Designing a minibinder against a Pseudomonas aeruginosa acetyltransferase

The target is an acetyltransferase from Pseudomonas aeruginosa, possibly just one domain of the enzyme. The site is an exposed β-strand edge, together with the helices, loops and neighbouring sheet surface around it.

Target sequence: MIGGFLDERGPDAVAESLYYPWLGYPESFVAEPDQLFVAAVGDPLSRQKQVACLLAKGAEFVAIRTRCTLGVRTSYGPTFFGYDVSSGVDCRIGAYGFIDQQTMLGHDVVIGDYVHIGPRCLLAGYVKVGDRAVINSGAMIARDVSIGEDAVVGMGAVVFKDVAAGQTVVGNPARVIFSK

The starting design is a 93-residue minibinder: DDDDDDDDDEIIVLDDDNAVIFYFSGTIIVNDEPVPFSGLVWYDKEDDIFIVVLEIFLPDGETKDLIFITDRDGLPSVLDFFRQARRRRRRRR

Folding the sequences together gives this model.
Amino acid sequence: MIGGFLDERGPDAVAESLYYPWLGYPESFVAEPDQLFVAAVGDPLSRQKQVACLLAKGAEFVAIRTRCTLGVRTSYGPTFFGYDVSSGVDCRIGAYGFIDQQTMLGHDVVIGDYVHIGPRCLLAGYVKVGDRAVINSGAMIARDVSIGEDAVVGMGAVVFKDVAAGQTVVGNPARVIFSK
Amino acid sequence: DDDDDDDDDEIIVLDDDNAVIFYFSGTIIVNDEPVPFSGLVWYDKEDDIFIVVLEIFLPDGETKDLIFITDRDGLPSVLDFFRQARRRRRRRR
């Protein structure tokens, strides 16, 4: 039951193995060929920083999922999927995203890079989400809506209209409360 | 008693930085490949970045480290992910 890495070598061996790659900031780290990485940092800006540093050190990032149903012809980059994420057909999901548990994507949804989507969101068909956008827990995005890069959708918001880059919207129906 | 693994996991705290070891096994999808995994360790780093490490077992017999970089905001979702990926045993009661 216990993994070979951990239970065969005891606490001191585990600490030494972990500390070799992590004796400092990611900038001092050198990735090894037998290591695969998952960018699961919740904060998008921090995630972008960590990914950039690790890519410069040769890290290979992968997509991870469990209990997810992604529709046929759906493509994805190295993104963290929480459990029970689903998508319709023909979606395009970018890299280094954090798509949290039980979120449902409709068909033909396009998700950019470094996107954060909280748990239990519903994105209807043909929704587009720009890079670094944040869609907070329980938000619902209507069909054909575009969410601009760096935009923020508030928790539980119901979005019927496009959200421009850098805007923050909240409520049902969602309304802009902040624009850059 | 092996019938209920959810409450029988061992947790080993490695030091004051909230490093712990969980005893898990299960299967996850890495890219498009289902792979077995076991072991789980996390460690608190500067800037509140957490490291979670597990071993995955590839079809060719090779073993790799799968390393999650997470933070205080992401860690609960990562743990919930593994809770759902973990193999369970039937309860005997």
């Amino acid at each position: 039951m216990i993994g070979g890495f951990l239970d065969e070598r005891g606490p001191d061996a585990v600490a030494e193995s972990l500390y070799y790659p992590w004796l400092g900031y990611p900038e001092s780290f050198v990735a090894e060929p037998d290591q695969l990485f998952v960018a699961a940092v919740g904060d998008p800006l921090s995630r972008q920083k960590q990914v950039a540093c690790l890519l410069a050190k040769g890290a290979e990032f992968v997509a991870i999922r469990t209990r997810c149903t992604l529709g046929v012809r759906t493509s994805y980059g190295p993104t963290f999927f929480g459990y029970d994420v689903s998508s319709g057909v023909d979606c395009r999901i970018g890299a280094y995203g954090f798509i949290d548990q039980q979120t449902m994507l409709g068909h033909d949804v396009v998700i950019g890079d470094y996107v954060h989507i909280g748990p239990r969101c519903l994105l209807a068909g043909y929704v587009k989400v720009g890079d670094r956008a944040v869609i907070n827990s329980g938000a619902m995005i209507a069909r054909d809506v575009s969410i601009g890069e760096d935009a923020v959708v508030g928790m539980g918001a119901v979005v019927f209209k496009d959200v421009a880059a850098g805007q923050t919207v909240v409520g049902n129906p969602a309304r802009v409360i902040f624009s850059k | 008693d092996d019938d209920d693994d959810d409450d029988d996991d061992e947790i080993i705290v490695l030091d004051d930085d909230n490093a712990v070891i969980f005893y898990f096994s299960g299967t996850i999808i890495v890219n498009d490949e289902p792979v077995p995994f076991s072991g789980l360790v996390w460690y608190d780093k500067e800037d509140d970045i957490f490291i979670v490490v597990l071993e995955i077992f590839l079809p060719d017999g090779e073993t790799k480290d799968l390393i999650f970089i997470t933070d205080r905001d992401g860690l609960p979702s990562v743990l919930d992910f593994f809770r759902q990926a973990r193999r369970r045993r039937r309860r005997r009661r």

Binder strand 7 (K64 to T70) pairs with the backbone of target residues D34 to V41. The binder's helix lies across target F80, Y83 and F98, while its strand 3 and the following loop meet target V62 to R65.

Every structure here is computed, and every verdict on binding is a prediction from the modelled interface, not a measurement. Each step makes its changes to the binder, working from the best design so far.

Step 1. The D32Q+T70Q+F81L variant is predicted to be a far worse binder than the start, and is dropped. In the loop, Q32 loses the aspartate's salt bridge to target R65 and hydrogen bond to target Y76. On strand 7, Q70 loses a hydrogen bond to the backbone of target A40. In the helix, L81 gains target Y83 but no longer reaches target I64 and R65. The pose shifts, and any of these losses could contribute.

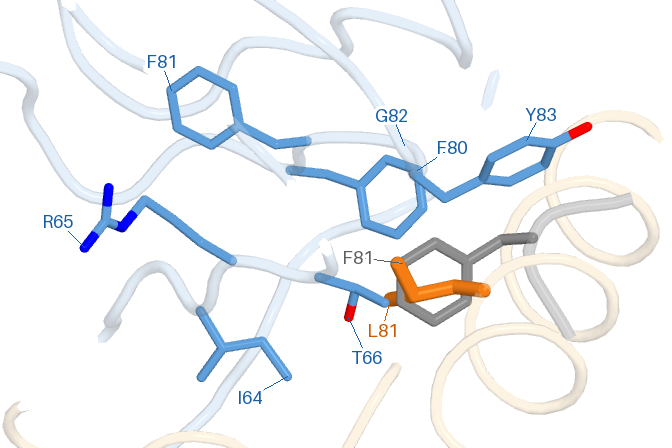
F81L is shown with the old side chain in gray, the new one in orange, and target residues including I64, R65, T66, F80 and Y83 in blue. Dashes in these pictures mark polar contacts in a single prediction; a bond that most other predictions lack is treated as absent in the text.

Step 2. When I21F+L40E+D71N is introduced, predicted binding is essentially unchanged, so the start stays. Binder positions 21 and 40 have little or no contact with the target. Loop residue N71 still rests on target V41 and bonds to the backbone of target G42, suggesting that the lost bond to target D43 is dispensable.

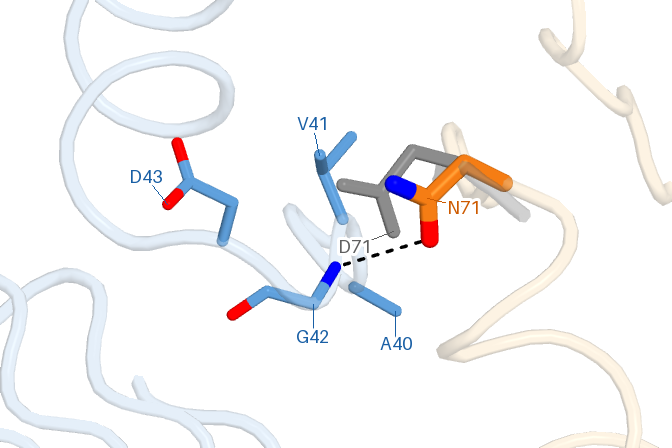
D71N is shown beside target A40, V41, G42 and D43.

Step 3. Should L14M+D71L+V78A be made, recognition of the target is expected to deteriorate sharply, so the set is discarded. L71 still touches target V41, but its side chain cannot hydrogen-bond to that loop. The small A78 in the helix loses target F80, and the pose shifts. Binder position 14 only grazed the target, making the other two changes likelier causes.

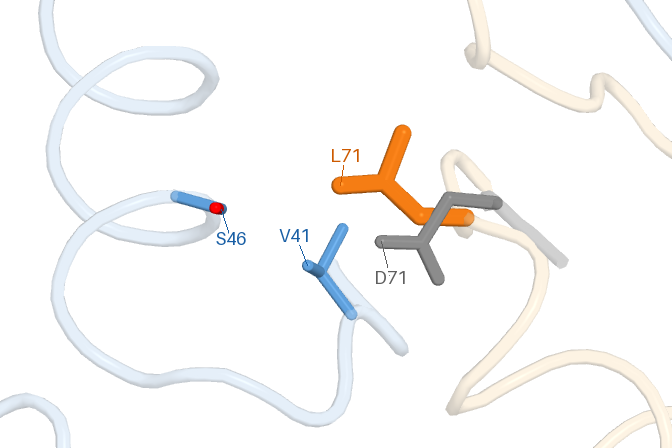
D71L is shown near target V41 and S46, with the old binder laid onto the new pose.

Step 4. With I51Q+E55K+D71M on the binder, predicted affinity increases, and this becomes the best design so far. On strand 6, Q51 keeps contact with target W22 and adds a hydrogen bond to the backbone of target L23, while K55 has no steady partner. M71 gives up the aspartate's hydrogen bonds, but its long, flexible side chain reaches beyond target V41 to S46 and Q50. The credit cannot be assigned to any one change.

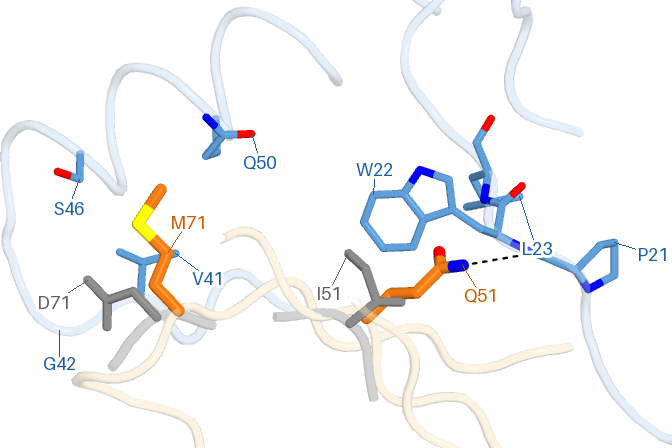
D71M and I51Q are shown with target W22, L23, V41, S46 and Q50.

Step 5. In terms of predicted binding, D47L+I69L+Q84E is a step backward and is not kept. On strand 7, L69 retains the backbone pairing but loses target Q50, as does binder M71, so side-chain shape may matter here. In the helix, E84 trades a hydrogen bond with target R67 for a salt bridge, which does not rescue the set. Binder position 47 has no steady contact before or after.

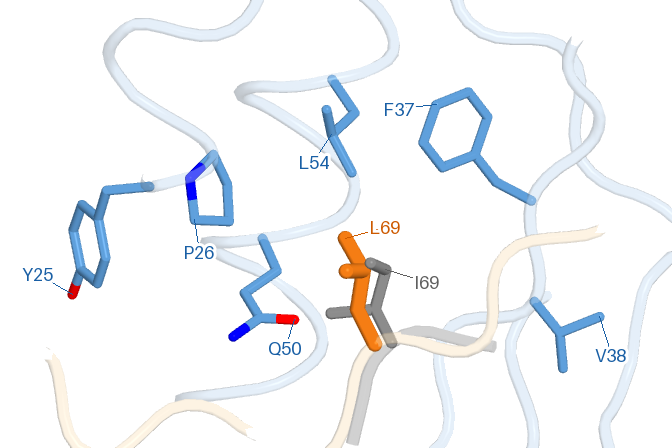
I69L is shown among target F37, V38, Q50 and L54.

Step 6. The D44L+D65A+I69V variant is predicted to bind about as well as the best design so far, and is not adopted. A65 keeps strand 7's backbone bonds while removing a negative charge near target D34. The shorter V69 loses target Q50, and L44 gives up a marginal contact with target W22. The pose shifts, and a gain and a loss may be cancelling.

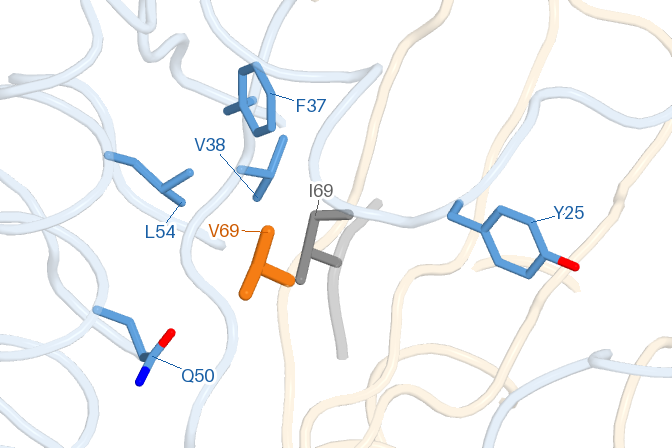
I69V is shown among target F37, V38, Q50 and L54.

Step 7. When D65T is introduced alone, predicted binding improves, and the change is carried forward. Threonine preserves the backbone bonds to target D34 and L36 without placing a like charge next to that aspartate. Relief of repulsion is a plausible reason, helped perhaps by threonine's preference for strands. Binder K55 also settles against target Y20.

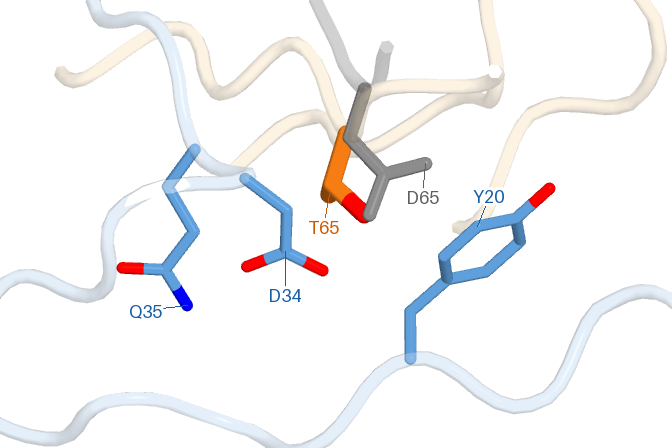
D65T is shown with target Y20, D34 and Q35.

Step 8. Should I29Q+T70G+Q84E be made, recognition is expected to deteriorate, so these changes are left behind. Q29 on strand 3 adds a hydrogen bond to target R65, and E84 again forms a salt bridge with target R67. G70, however, loses threonine's hydrogen bond and most of its contact with target A40, and the pose shifts. A flexible glycine may loosen the end of the paired strand.

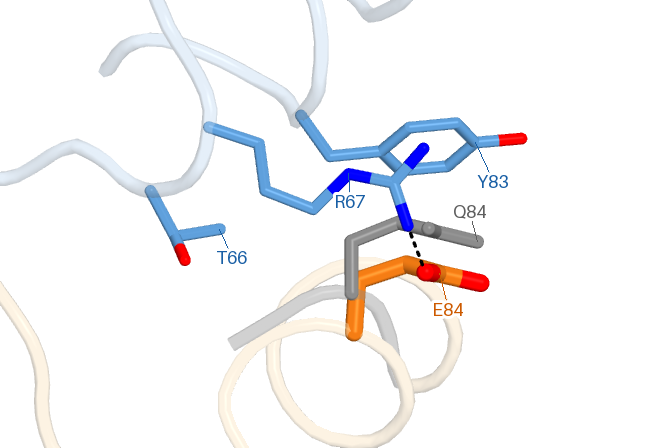
Q84E is shown with target T66, R67 and Y83, with the old binder laid onto the new pose.

Step 9. With S38E+D47L+M71D on the binder, predicted affinity decreases, and the set is dropped. D71 regains a bond to the backbone of target G42 but gives up methionine's reach to target S46 and Q50. Binder loop residue D47 by now hydrogen-bonds to target Y25, a contact leucine loses. E38 sheds only glancing contacts, and the pose shifts. The result fits a useful role for M71 without isolating it.

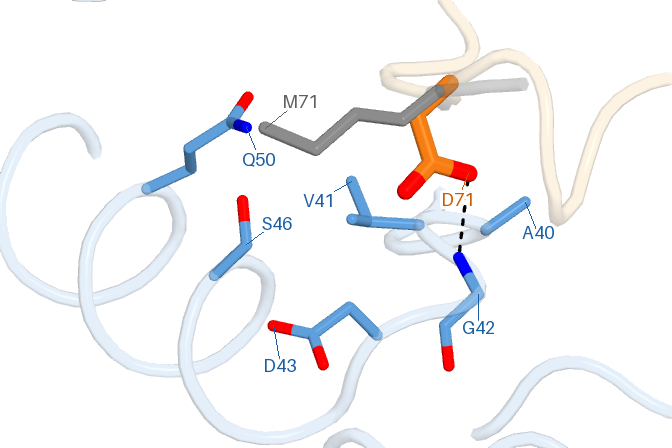
M71D is shown with target V41, G42, D43, S46 and Q50.

Step 10. For predicted binding, G74A is a setback, so glycine stays. The added methyl group brings this loop position against target V41 and F98, but binder S77 and V78 both lose target F80. Even a small side chain here seems to nudge the helix off its seat.

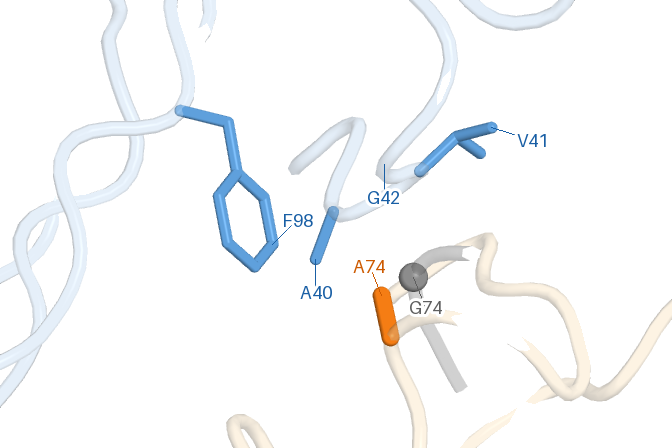
G74A is shown with target A40, V41, G42 and F98.

Step 11. The K55V variant is predicted to be a worse binder than the best design so far, and lysine is retained. K55 lies against target Y20 and makes a backbone hydrogen bond to it, whereas valine holds no steady contact. Lysine's long hydrocarbon stem probably reaches the ring where a short, branched side chain cannot.

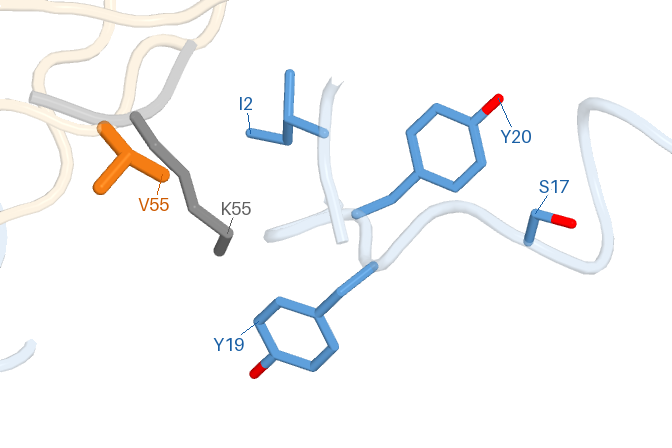
K55V is shown near target S17, Y19 and Y20.

Step 12. When S77W is introduced, modelled binding weakens, and serine stays. In the helix, S77 touches target F80 and F98 and hydrogen-bonds to target D100. Tryptophan spreads over target F98, D100 and Q101, but loses that bond and the contact with target F80. Binder V78 and Q84 also lose packing, suggesting that the ring is too bulky for the helix to sit closely.

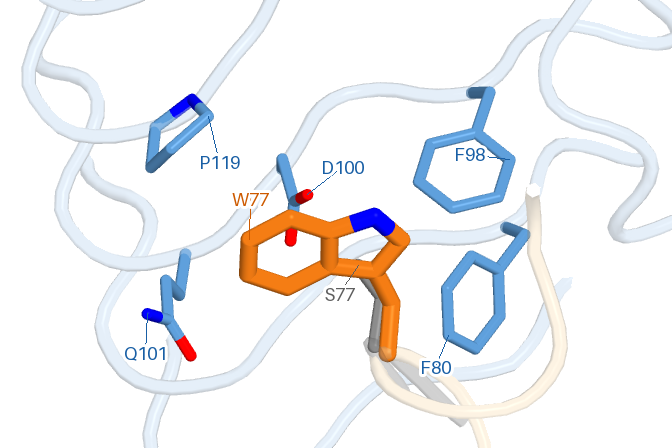
S77W is shown with target F80, F98, D100 and Q101.

Step 13. Should I12Y+T65Q+F81I be made, recognition is expected to deteriorate greatly, and none is kept. Binder position 12 makes no steady contact, and Q65 keeps the strand pairing while adding a bond to target Q35. I81, like the leucine in step 1, gains target Y83 but loses target I64 and R65. The repeat points to a need for the broad aromatic ring, although neither step tests it alone.

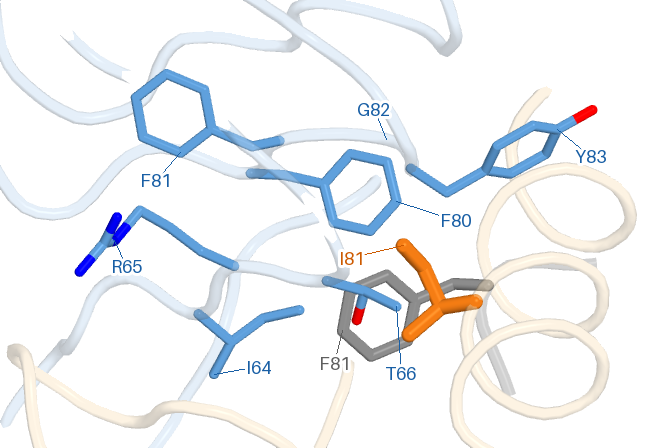
F81I is shown among target I64, R65, T66, F80 and Y83.

Step 14. With Q51I on the binder, predicted affinity roughly matches the best design so far, which keeps Q51. Isoleucine still leans on target W22 but cannot bond to the backbone of target L23 and G24. Those bonds apparently add little overall, hinting that step 4 owes more to its other changes.

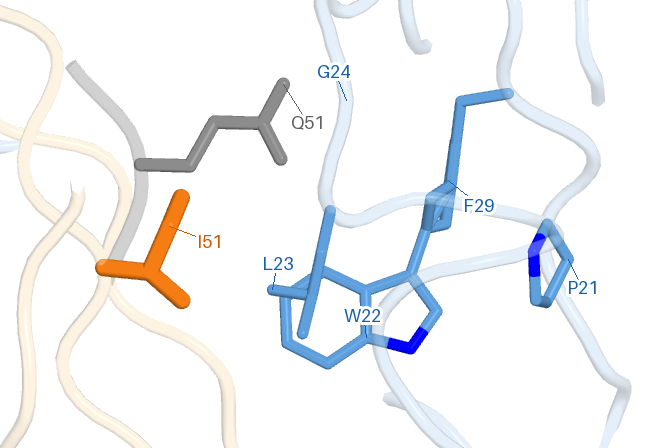
Q51I is shown with target W22, L23, G24 and F29.

Step 15. In terms of predicted binding, D32Y+V41D+T70M loses ground and is set aside. Y32 lies against target Y76 and bonds to its backbone, but forfeits the salt bridge to target R65. On strand 5, D41 loses valine's contact with target Y20, while M70 cannot supply threonine's hydrogen bond to target A40. Each is a plausible cost.

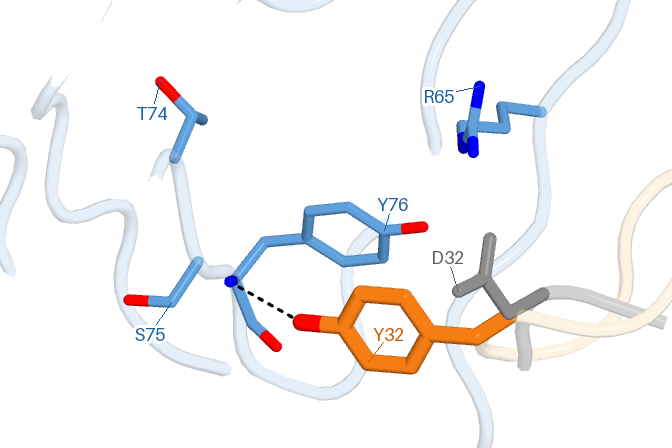
D32Y is shown with target R65, T74, S75 and Y76.

Step 16. The L66M+D73E+A85R variant is predicted to be a far worse binder, and is discarded. On strand 7, M66 moves from target L36 to target V38 and I64. In the loop, E73 loses aspartate's bonds to the backbone of target G42 and D43, and in the helix R85 loses alanine's contact with target T66. The pose shifts and binder I29 and N31 lose their backbone pairing, suggesting that the larger side chains together disturb the fit.

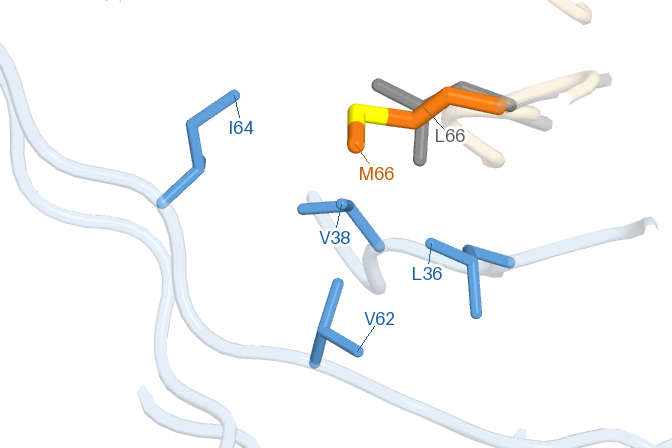
L66M is shown with target L36, V38, V62 and I64.

Step 17. When E10D+Q51N+D80S is introduced, predicted binding weakens, and the set is not kept. Binder position 10 is peripheral, and S80 in the helix still touches target Y83. The shorter N51 leaves target W22, L23 and G24 for target F29. Since isoleucine manages here without hydrogen bonds, losing target W22 is the likelier problem, though the other changes may contribute.

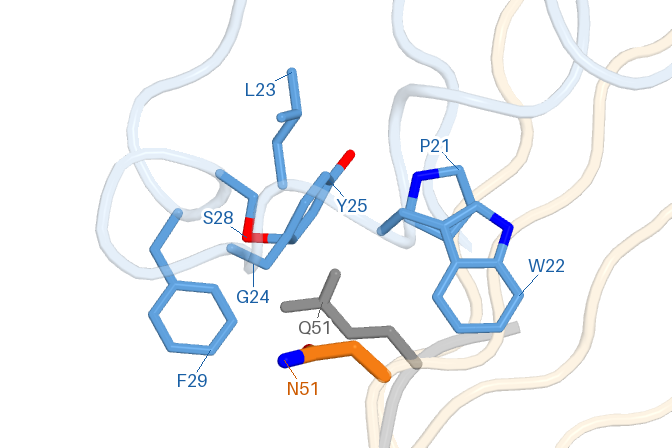
Q51N is shown with target W22, L23, G24 and F29.

The best design overall comes from step 7. It carries I51Q+E55K+D65T+D71M, has a confidently modelled interface, and is predicted to bind better than the start.

Final sequence: DDDDDDDDDEIIVLDDDNAVIFYFSGTIIVNDEPVPFSGLVWYDKEDDIFQVVLKIFLPDGETKTLIFITMRDGLPSVLDFFRQARRRRRRRR

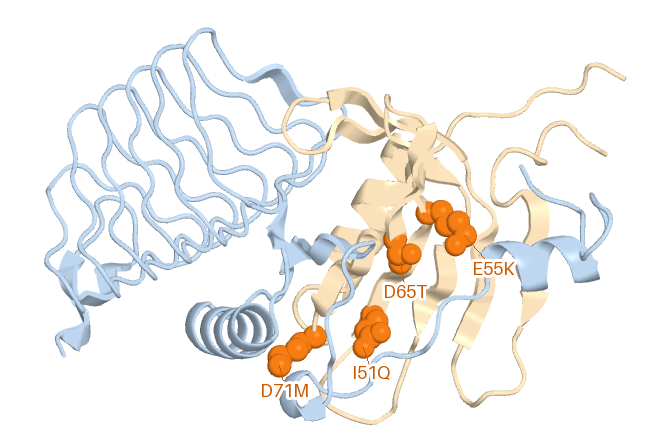
The final complex is shown with the target in pale blue, the binder in pale orange, and the side chains that differ from the start as orange spheres.

So what does this target want from a binder? The predictions favor a strand paired along target D34 to A40, with hydrophobic side chains at binder positions 66 to 69 and a threonine at each end. T65 avoids a negative charge beside target D34, and T70 bonds to the backbone of target A40. Single changes support T65, a long K55 against target Y20, glycine at binder position 74, and a small, hydrogen-bonding S77 facing target D100. Binder position 51 accepts glutamine or isoleucine, both of which reach target W22.

With less certainty, because the changes come in groups, the predictions favor an aromatic F81 and a hydrophobic V78 in the binder's helix, over target F80. They also favor a long, flexible M71 reaching target S46 and Q50, an acidic D32 paired with target R65, and a short D73 bonding to the backbone of target G42 and D43. They argue against extra bulk at binder positions 74 and 77, smaller side chains at 78 and 81, and trading an existing close fit for a new hydrogen bond or salt bridge.